The binder covers a two-part surface on TsaE, the tRNA threonylcarbamoyladenosine biosynthesis protein. One part is an arginine-rich strand near the C-terminus, which pairs with the binder's second strand. The other is a largely hydrophobic patch alongside it, where the binder's first helix lies.

Target sequence: MLLGERLRPGDVVLLTGELGAGKTTFVRGVAQGTGSSAPVASPTFQLVRVYPGRVQLAHVDLYRIENTSELRELGLEELAEQGAVVVEWGDRLEVDGAARIEIDHLGGDRRLIRTTRDLDH

Starting binder: SEVALRFRRREGGSFEIEFEAPSRPDLEALIQLLATFALEWISRGEVTEEDIDSLVRAIARALGIEDEEEIERIRADFREFFEELQQ

Modelled complex:
Amino acid sequence: MLLGERLRPGDVVLLTGELGAGKTTFVRGVAQGTGSSAPVASPTFQLVRVYPGRVQLAHVDLYRIENTSELRELGLEELAEQGAVVVEWGDRLEVDGAARIEIDHLGGDRRLIRTTRDLDH
Amino acid sequence: SEVALRFRRREGGSFEIEFEAPSRPDLEALIQLLATFALEWISRGEVTEEDIDSLVRAIARALGIEDEEEIERIRADFREFFEELQQ
Repeated sequence: MLLGERLRPGDVVLLTGELGAGKTTFVRGVAQGTGSSAPVASPTFQLVRVYPGRVQLAHVDLYRIENTSELRELGLEELAEQGAVVVEWGDRLEVDGAARIEIDHLGGDRRLIRTTRDLDH
Repeated sequence: SEVALRFRRREGGSFEIEFEAPSRPDLEALIQLLATFALEWISRGEVTEEDIDSLVRAIARALGIEDEEEIERIRADFREFFEELQQ
């Protein structure tokens, strides 16, 4: 079963973890599961990329966001109404019902995936 | 080196999966497969034998694992872990 095959409009996934640990690789799998064949790359400078598919996937990167005004201008609530949202560097967001996934290095070719089930509303 | 998977239950139904793969393409495949699985578990809160079988087959296919003993070891590790999570 492909990643993202069960994502629906309104679903939000918050990713954290070290740079280069695999967050964008994870998003690539999600986009494939939502039915997109578009190339996936982190939208660090553009802040948001949208991939069409069975459900629209908004790929957001908050790495360069410095203040609340910039965050508000992204329109995350509107994106979530239109489809699923995956947010890199989303640890500072509070979104009811969002899944939180951390992907980290453990050195070499070792990785850690950690989940959190904090806000189950 | 071989594929290694290690599972750890955390508080509040959280869990960790530590893993290692022999090549970067294998590592990337594991990231996608294991993160998919984690997302589905978070969404549904339960895992069936069919879910485990599907994941293990996908891992074996993606990584070229044909050794039946290794496949069964991986399956047993997943089954044991998810029985703990669903208690």

All structures and binding effects described here are computed predictions rather than experimental measurements. Each round modifies the current lead, meaning the best design so far, and is compared with it.

## Round 1: R44G

Binder R44, in the loop after helix 1, rests against target R6, putting two positive charges together. Changing it to glycine is expected to help, and the variant becomes the current lead. G44 makes no lasting contact, but the binder shifts so that helix 1 picks up target R28 and V30. Relief of charge repulsion is the likely reason.

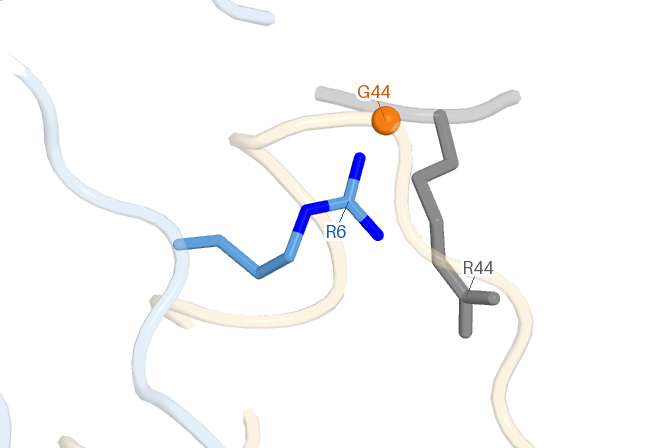
R44G beside target R6, with the old side chain gray, the new residue orange and the target blue. These views use one predicted model apiece and draw its polar contacts as dashes; the text goes by what most predictions agree on, which may be fewer bonds.

## Round 2: E18A

On binder strand 2, E18 touches target L106 and forms a salt bridge with target R110. With alanine there, predicted affinity is lower. A18 only grazes the target, and the missing charge pair probably accounts for the drop.

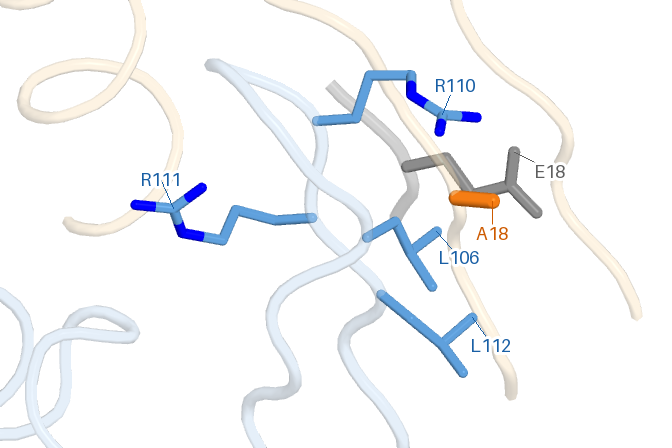
E18A with target L106, R110, R111 and L112.

## Round 3: E16V

On the same strand, valine replaces a glutamate lying across target L112 and R114. The variant comes out far behind in the prediction. V16 still meets R114 but not L112, suggesting that a short, neutral side chain lacks the reach or the charge this spot favors.

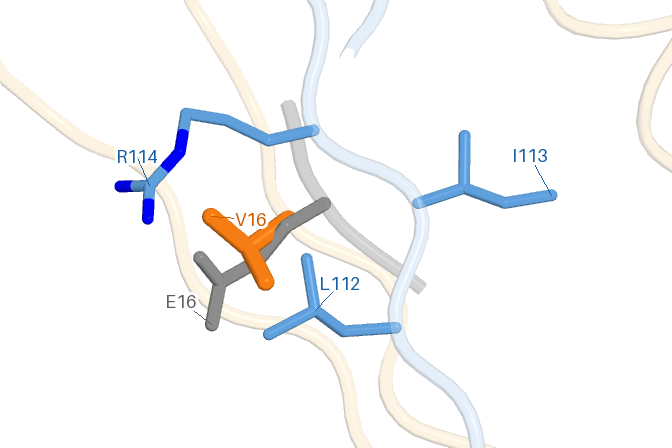
E16V with target L112, I113 and R114.

## Round 4: A35E

A35, midway along binder helix 1, sits against target F26 and G29. Glutamate here is predicted to be very harmful. The binder can no longer be placed reliably, so there are no new contacts to read. An alanine facing a glycine lets two helices approach closely, and a long, charged side chain presumably cannot fit between them.

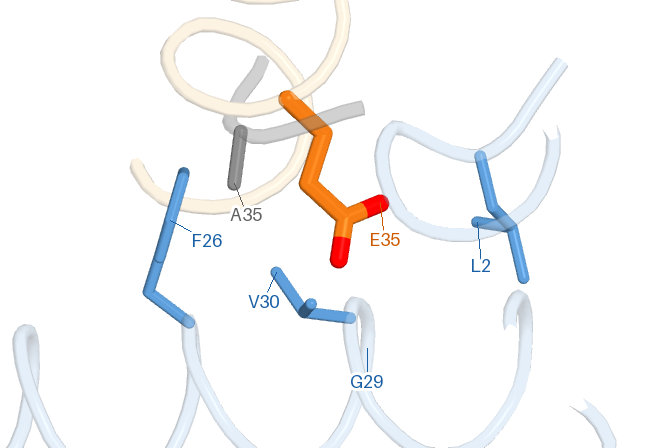
A35E with target L2, F26, G29 and V30.

## Round 5: E16M

Binder E16, the neighbor of target L112 and R114, now becomes methionine. Predicted affinity is much lower. M16 reaches both residues, so the lost L112 contact with valine cannot be the whole story. Both substitutions remove a negative charge near R114, which looks like the common cause, even though the current lead shows no salt bridge there.

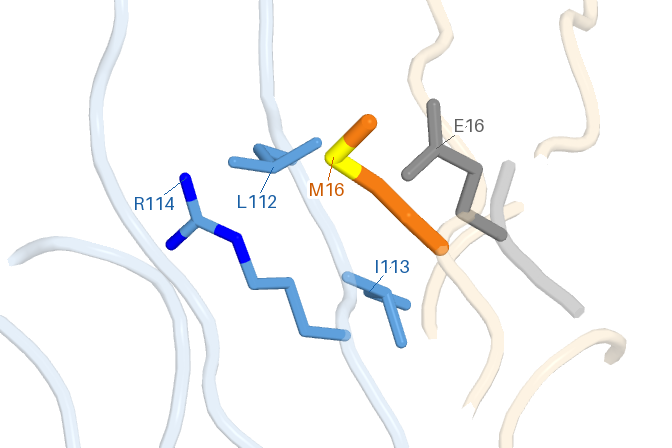
E16M with target L112, I113 and R114.

## Round 6: I42V

Near the end of helix 1, binder I42 contacts target A99, I101, T115 and L119, and shares a backbone hydrogen bond with L119. Trimming it to valine is expected to hurt. V42 retains only A99 and T115, so the missing carbon seems to leave this site underfilled.

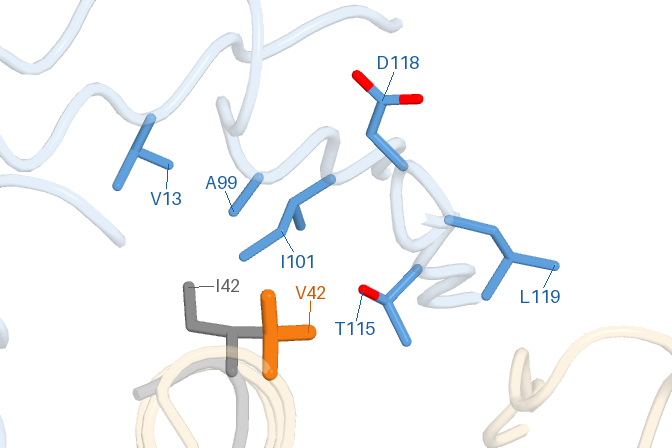
I42V with target A99, I101, T115 and L119.

## Round 7: E16K/F19I/E20A

All three positions lie on binder strand 2: E16 touches target L112 and R114, F19 spans target R111, L112 and I113, and E20 leans on target R110. The combination comes out behind in the prediction. K16 and A20 keep their neighbors, while I19 keeps its backbone pairing but loses L112 and I113. Lost acids and thinner packing could both contribute. The contacts do not explain why the penalty is milder than for E16V or E16M alone.

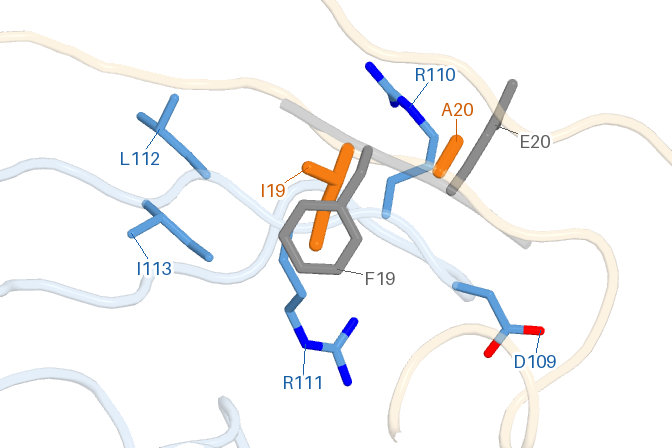
F19I and E20A with target residues D109 through I113.

## Round 8: A21R

Binder A21, in the loop after strand 2, only brushes target D109. Arginine in its place is expected to hurt badly. No dependable bound arrangement emerges. Although D109 might look like a salt bridge partner, target R110 and R111 come right after it, so the added positive charge or sheer bulk may be the problem.

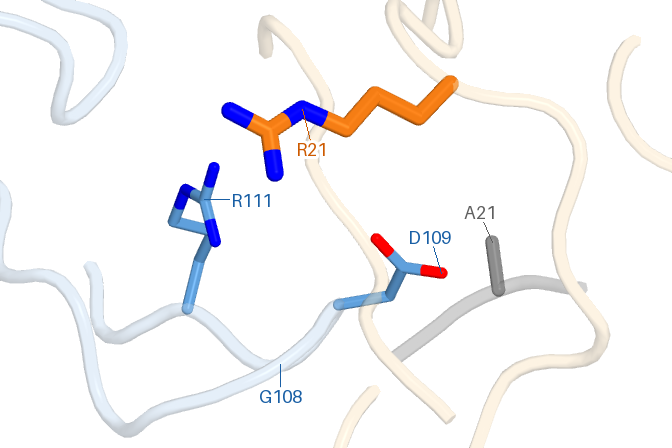
A21R overlaid on the earlier design's pose, with target G108, D109 and R111.

## Round 9: E20D

This change shortens binder E20, which lies along target R110, while preserving its charge. It is predicted to be strongly harmful. D20 hardly reaches target D109 or R110, and the binder moves, with helix 1 giving up contacts to target T25, R28 and G29. Negative charge alone is apparently not enough; aspartate is also generally less suited to strands.

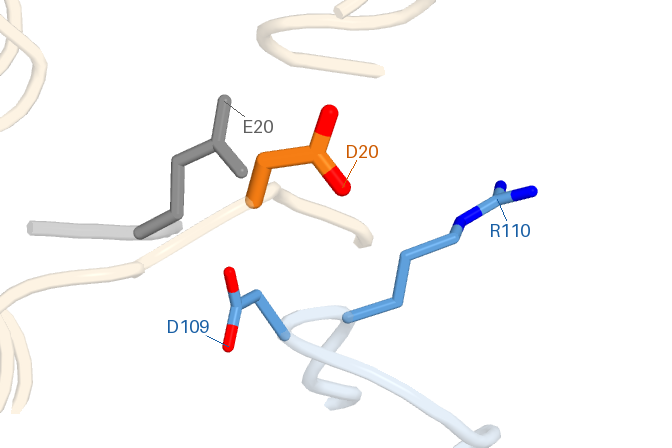
E20D with target D109 and R110.

## Round 10: T36L/E40A/I42V

In binder helix 1, T36 skims target L2 and G29, E40 touches target L3 and pairs with R6, and I42 fills the site around target A99 and I101. Together the changes are predicted to be harmless but bring no gain, so the current lead stays. L36 and A40 both meet L3, the salt bridge to R6 passes to binder D51, and V42 loses I101. Since I42V alone is unfavorable, the other changes may be compensating.

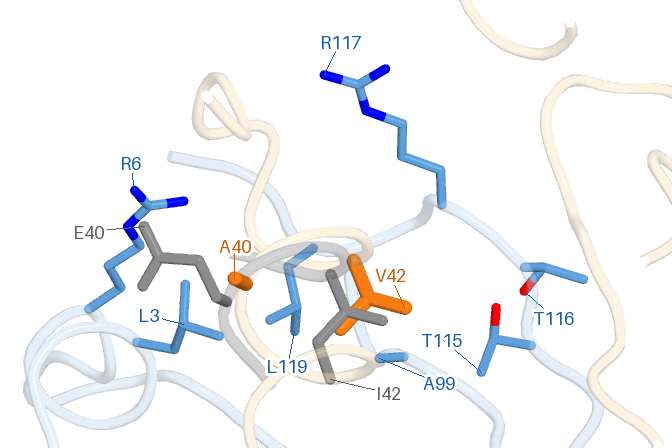
I42V and E40A with target L3, R6, A99, T115 and L119.

## Round 11: L39M

Binder L39 points from helix 1 toward target L7 and V30. Methionine comes out ahead in the prediction and is carried forward. M39 keeps both partners and adds target V13 and F26. Its longer, unbranched side chain probably follows the shape of this hydrophobic pocket more closely.

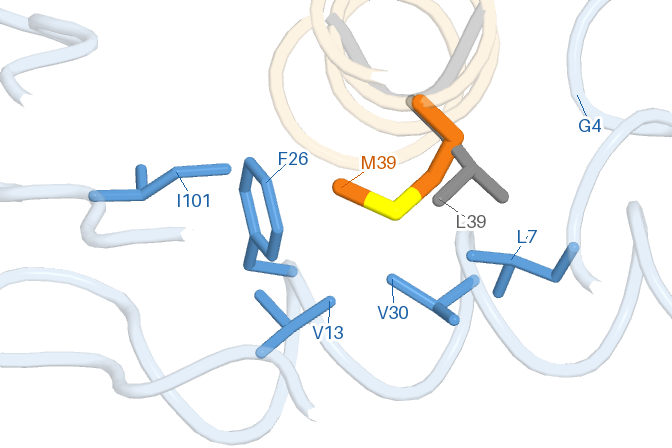
L39M with target L7, V13, F26 and V30.

## Round 12: A35S

Serine adds a hydroxyl to binder A35, which faces target F26 and G29. Predicted affinity is essentially unchanged, and alanine stays. S35 touches F26 and hydrogen bonds to its backbone, while binder E28 and Q32 lose target T25. The new bond may simply offset the lost packing.

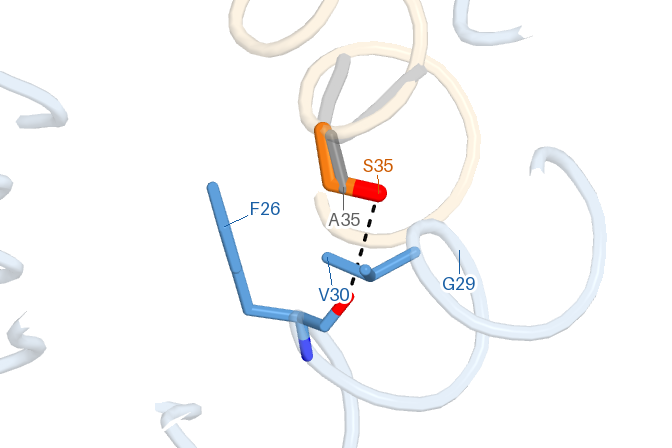
A35S with target F26, G29 and V30.

## Round 13: I42T

Binder I42 now touches target V13 as well as A99, I101, T115 and L119. With threonine, the design falls far behind in the prediction. The binder repositions, and T42 leaves all those partners for target R117. As with valine, a smaller side chain seems to fill the site poorly, and a hydroxyl among nonpolar groups likely adds to the cost.

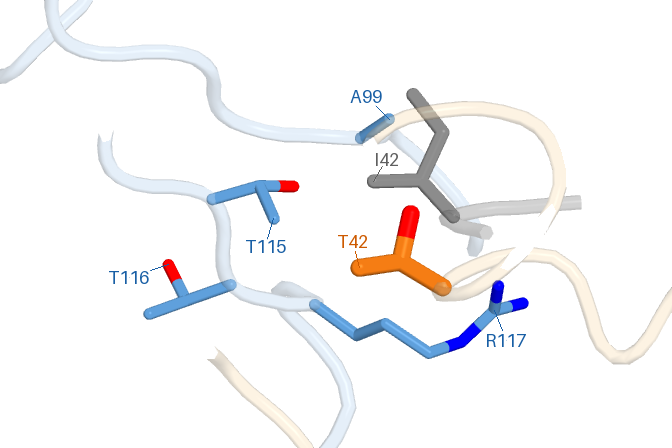
I42T with target A99, T115 and R117, the old binder overlaid on the new pose.

## Round 14: A38S/V47L/L55F

On the binder, A38 in helix 1 touches target F26, loop residue V47 has no consistent partner, and L55 in helix 2 touches target L3. The trio is predicted to be helpful and joins the current lead. S38 hydrogen bonds to target T115, while L47 and F55 both contact L3. The polar bond, fuller burial of L3, or both could be responsible, since no change is tested alone.

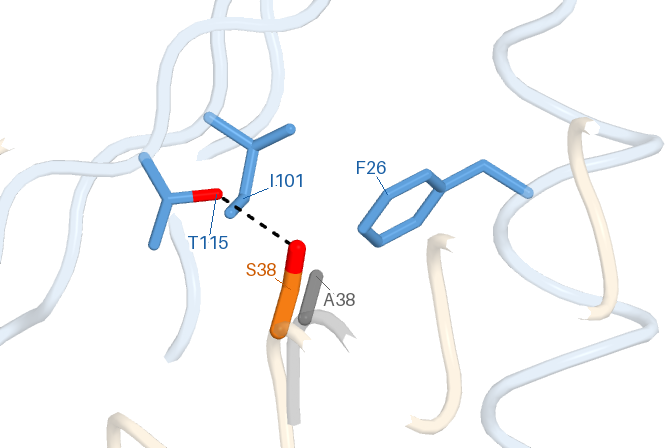
A38S with target F26, I101 and T115.

## Round 15: R24K/L27A/I31L

Early in binder helix 1, R24 forms a salt bridge with target D109 while sitting near target R111. Binder L27 rests on both, and I31 meets target T25 and F26. Changing all three leaves predicted affinity far lower. K24 trades the salt bridge for a backbone hydrogen bond, A27 scarcely reaches D109, and L31 swaps F26 for target I113. This end of the helix probably loses its support, though no single change can be blamed.

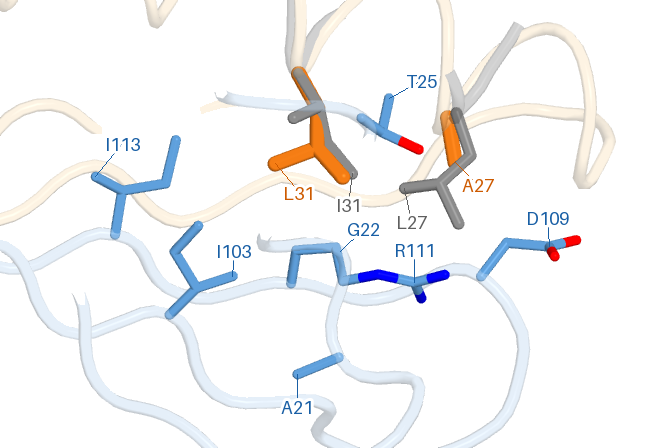
I31L and L27A with target T25, D109, R111 and I113.

## Round 16: G13D

Binder G13, in the loop before strand 2, has only glancing contact with target T115, R117 and L119. Aspartate is expected to help, and it is kept. D13 lies against R117, forming both a salt bridge and a backbone hydrogen bond. The gain plausibly comes from extending the strand pairing while matching another target arginine with an acid.

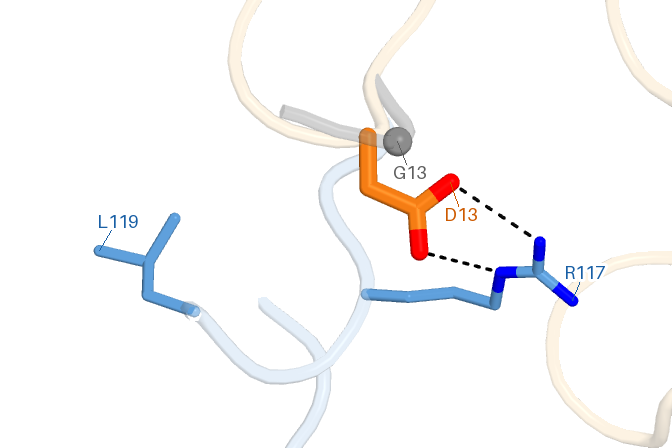
G13D with target R117 and L119.

## Round 17: T36L/S38I/G45A

In helix 1, binder T36 touches target L3 and shares a backbone hydrogen bond with G4, while binder S38 bonds to target T115. In the following loop, G45 grazes target R6. This set is predicted to be harmful. L36 keeps L3, I38 contacts target F26, I101 and T115, and A45 meets R6, but both hydrogen bonds disappear, as does a salt bridge from binder E16 to target R114. The added packing apparently fails to repay those losses.

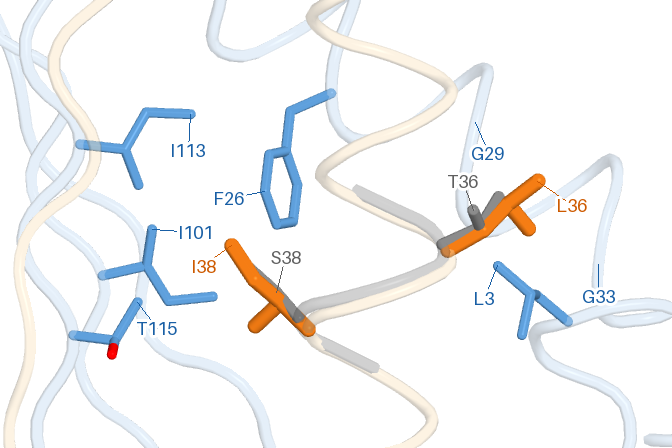
T36L and S38I with target L3, F26, I101 and T115.

## Round 18: A35T

Threonine puts a branched side chain where binder A35 meets target F26 and G29. The variant comes out far behind in the prediction. T35 contacts target L19 instead, and binder E28 and I31 lose target T25. With serine tolerated and glutamate strongly disfavored, a tight size limit is the simplest reading.

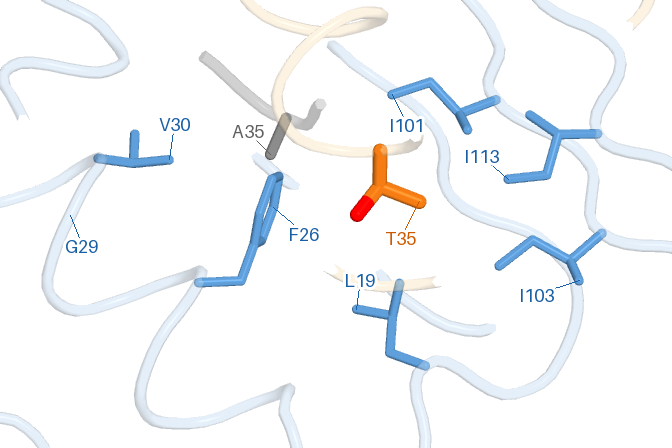
A35T with target L19, F26 and G29.

## The final design and its interface

The best design is the one from round 16, carrying G13D/A38S/L39M/R44G/V47L/L55F. Its predicted affinity is much higher than that of the starting binder, and its interface is modelled with confidence.

Final binder: SEVALRFRRREGDSFEIEFEAPSRPDLEALIQLLATFSMEWISGGELTEEDIDSFVRAIARALGIEDEEEIERIRADFREFFEELQQ

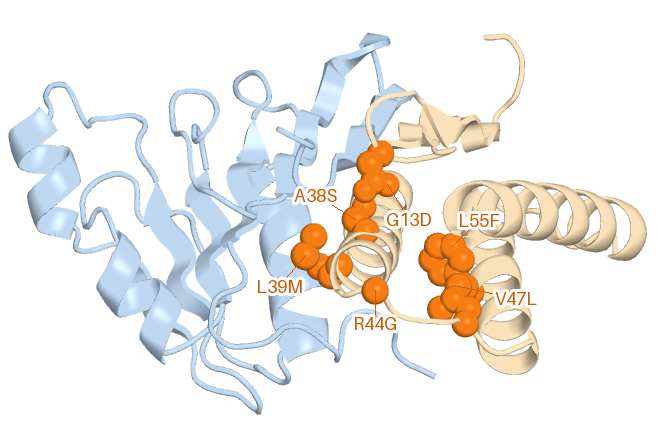
The final complex, with the target pale blue, the binder pale orange and side chains that differ from the start as orange spheres.

Along the target's strand, the predictions favor backbone pairing through binder F15, I17 and F19, with acidic side chains facing the arginines. Binder D13 pairs with target R117, E16 with R114, and both E18 and E20 with R110. Neutral replacements at 16 or 18 fare poorly, as does the shorter aspartate at 20.

On the hydrophobic patch, they favor side chains sized to each site: alanine or serine at binder position 35, methionine at 39 and isoleucine at 42. Serine at 38, with L47 and F55 around target L3, is supported as a group, as is keeping binder R24, L27 and I31.

The predictions argue against anything larger than serine at binder position 35, a smaller and especially a polar residue at 42, and arginine at 21 or 44, where the target already has positive charges nearby.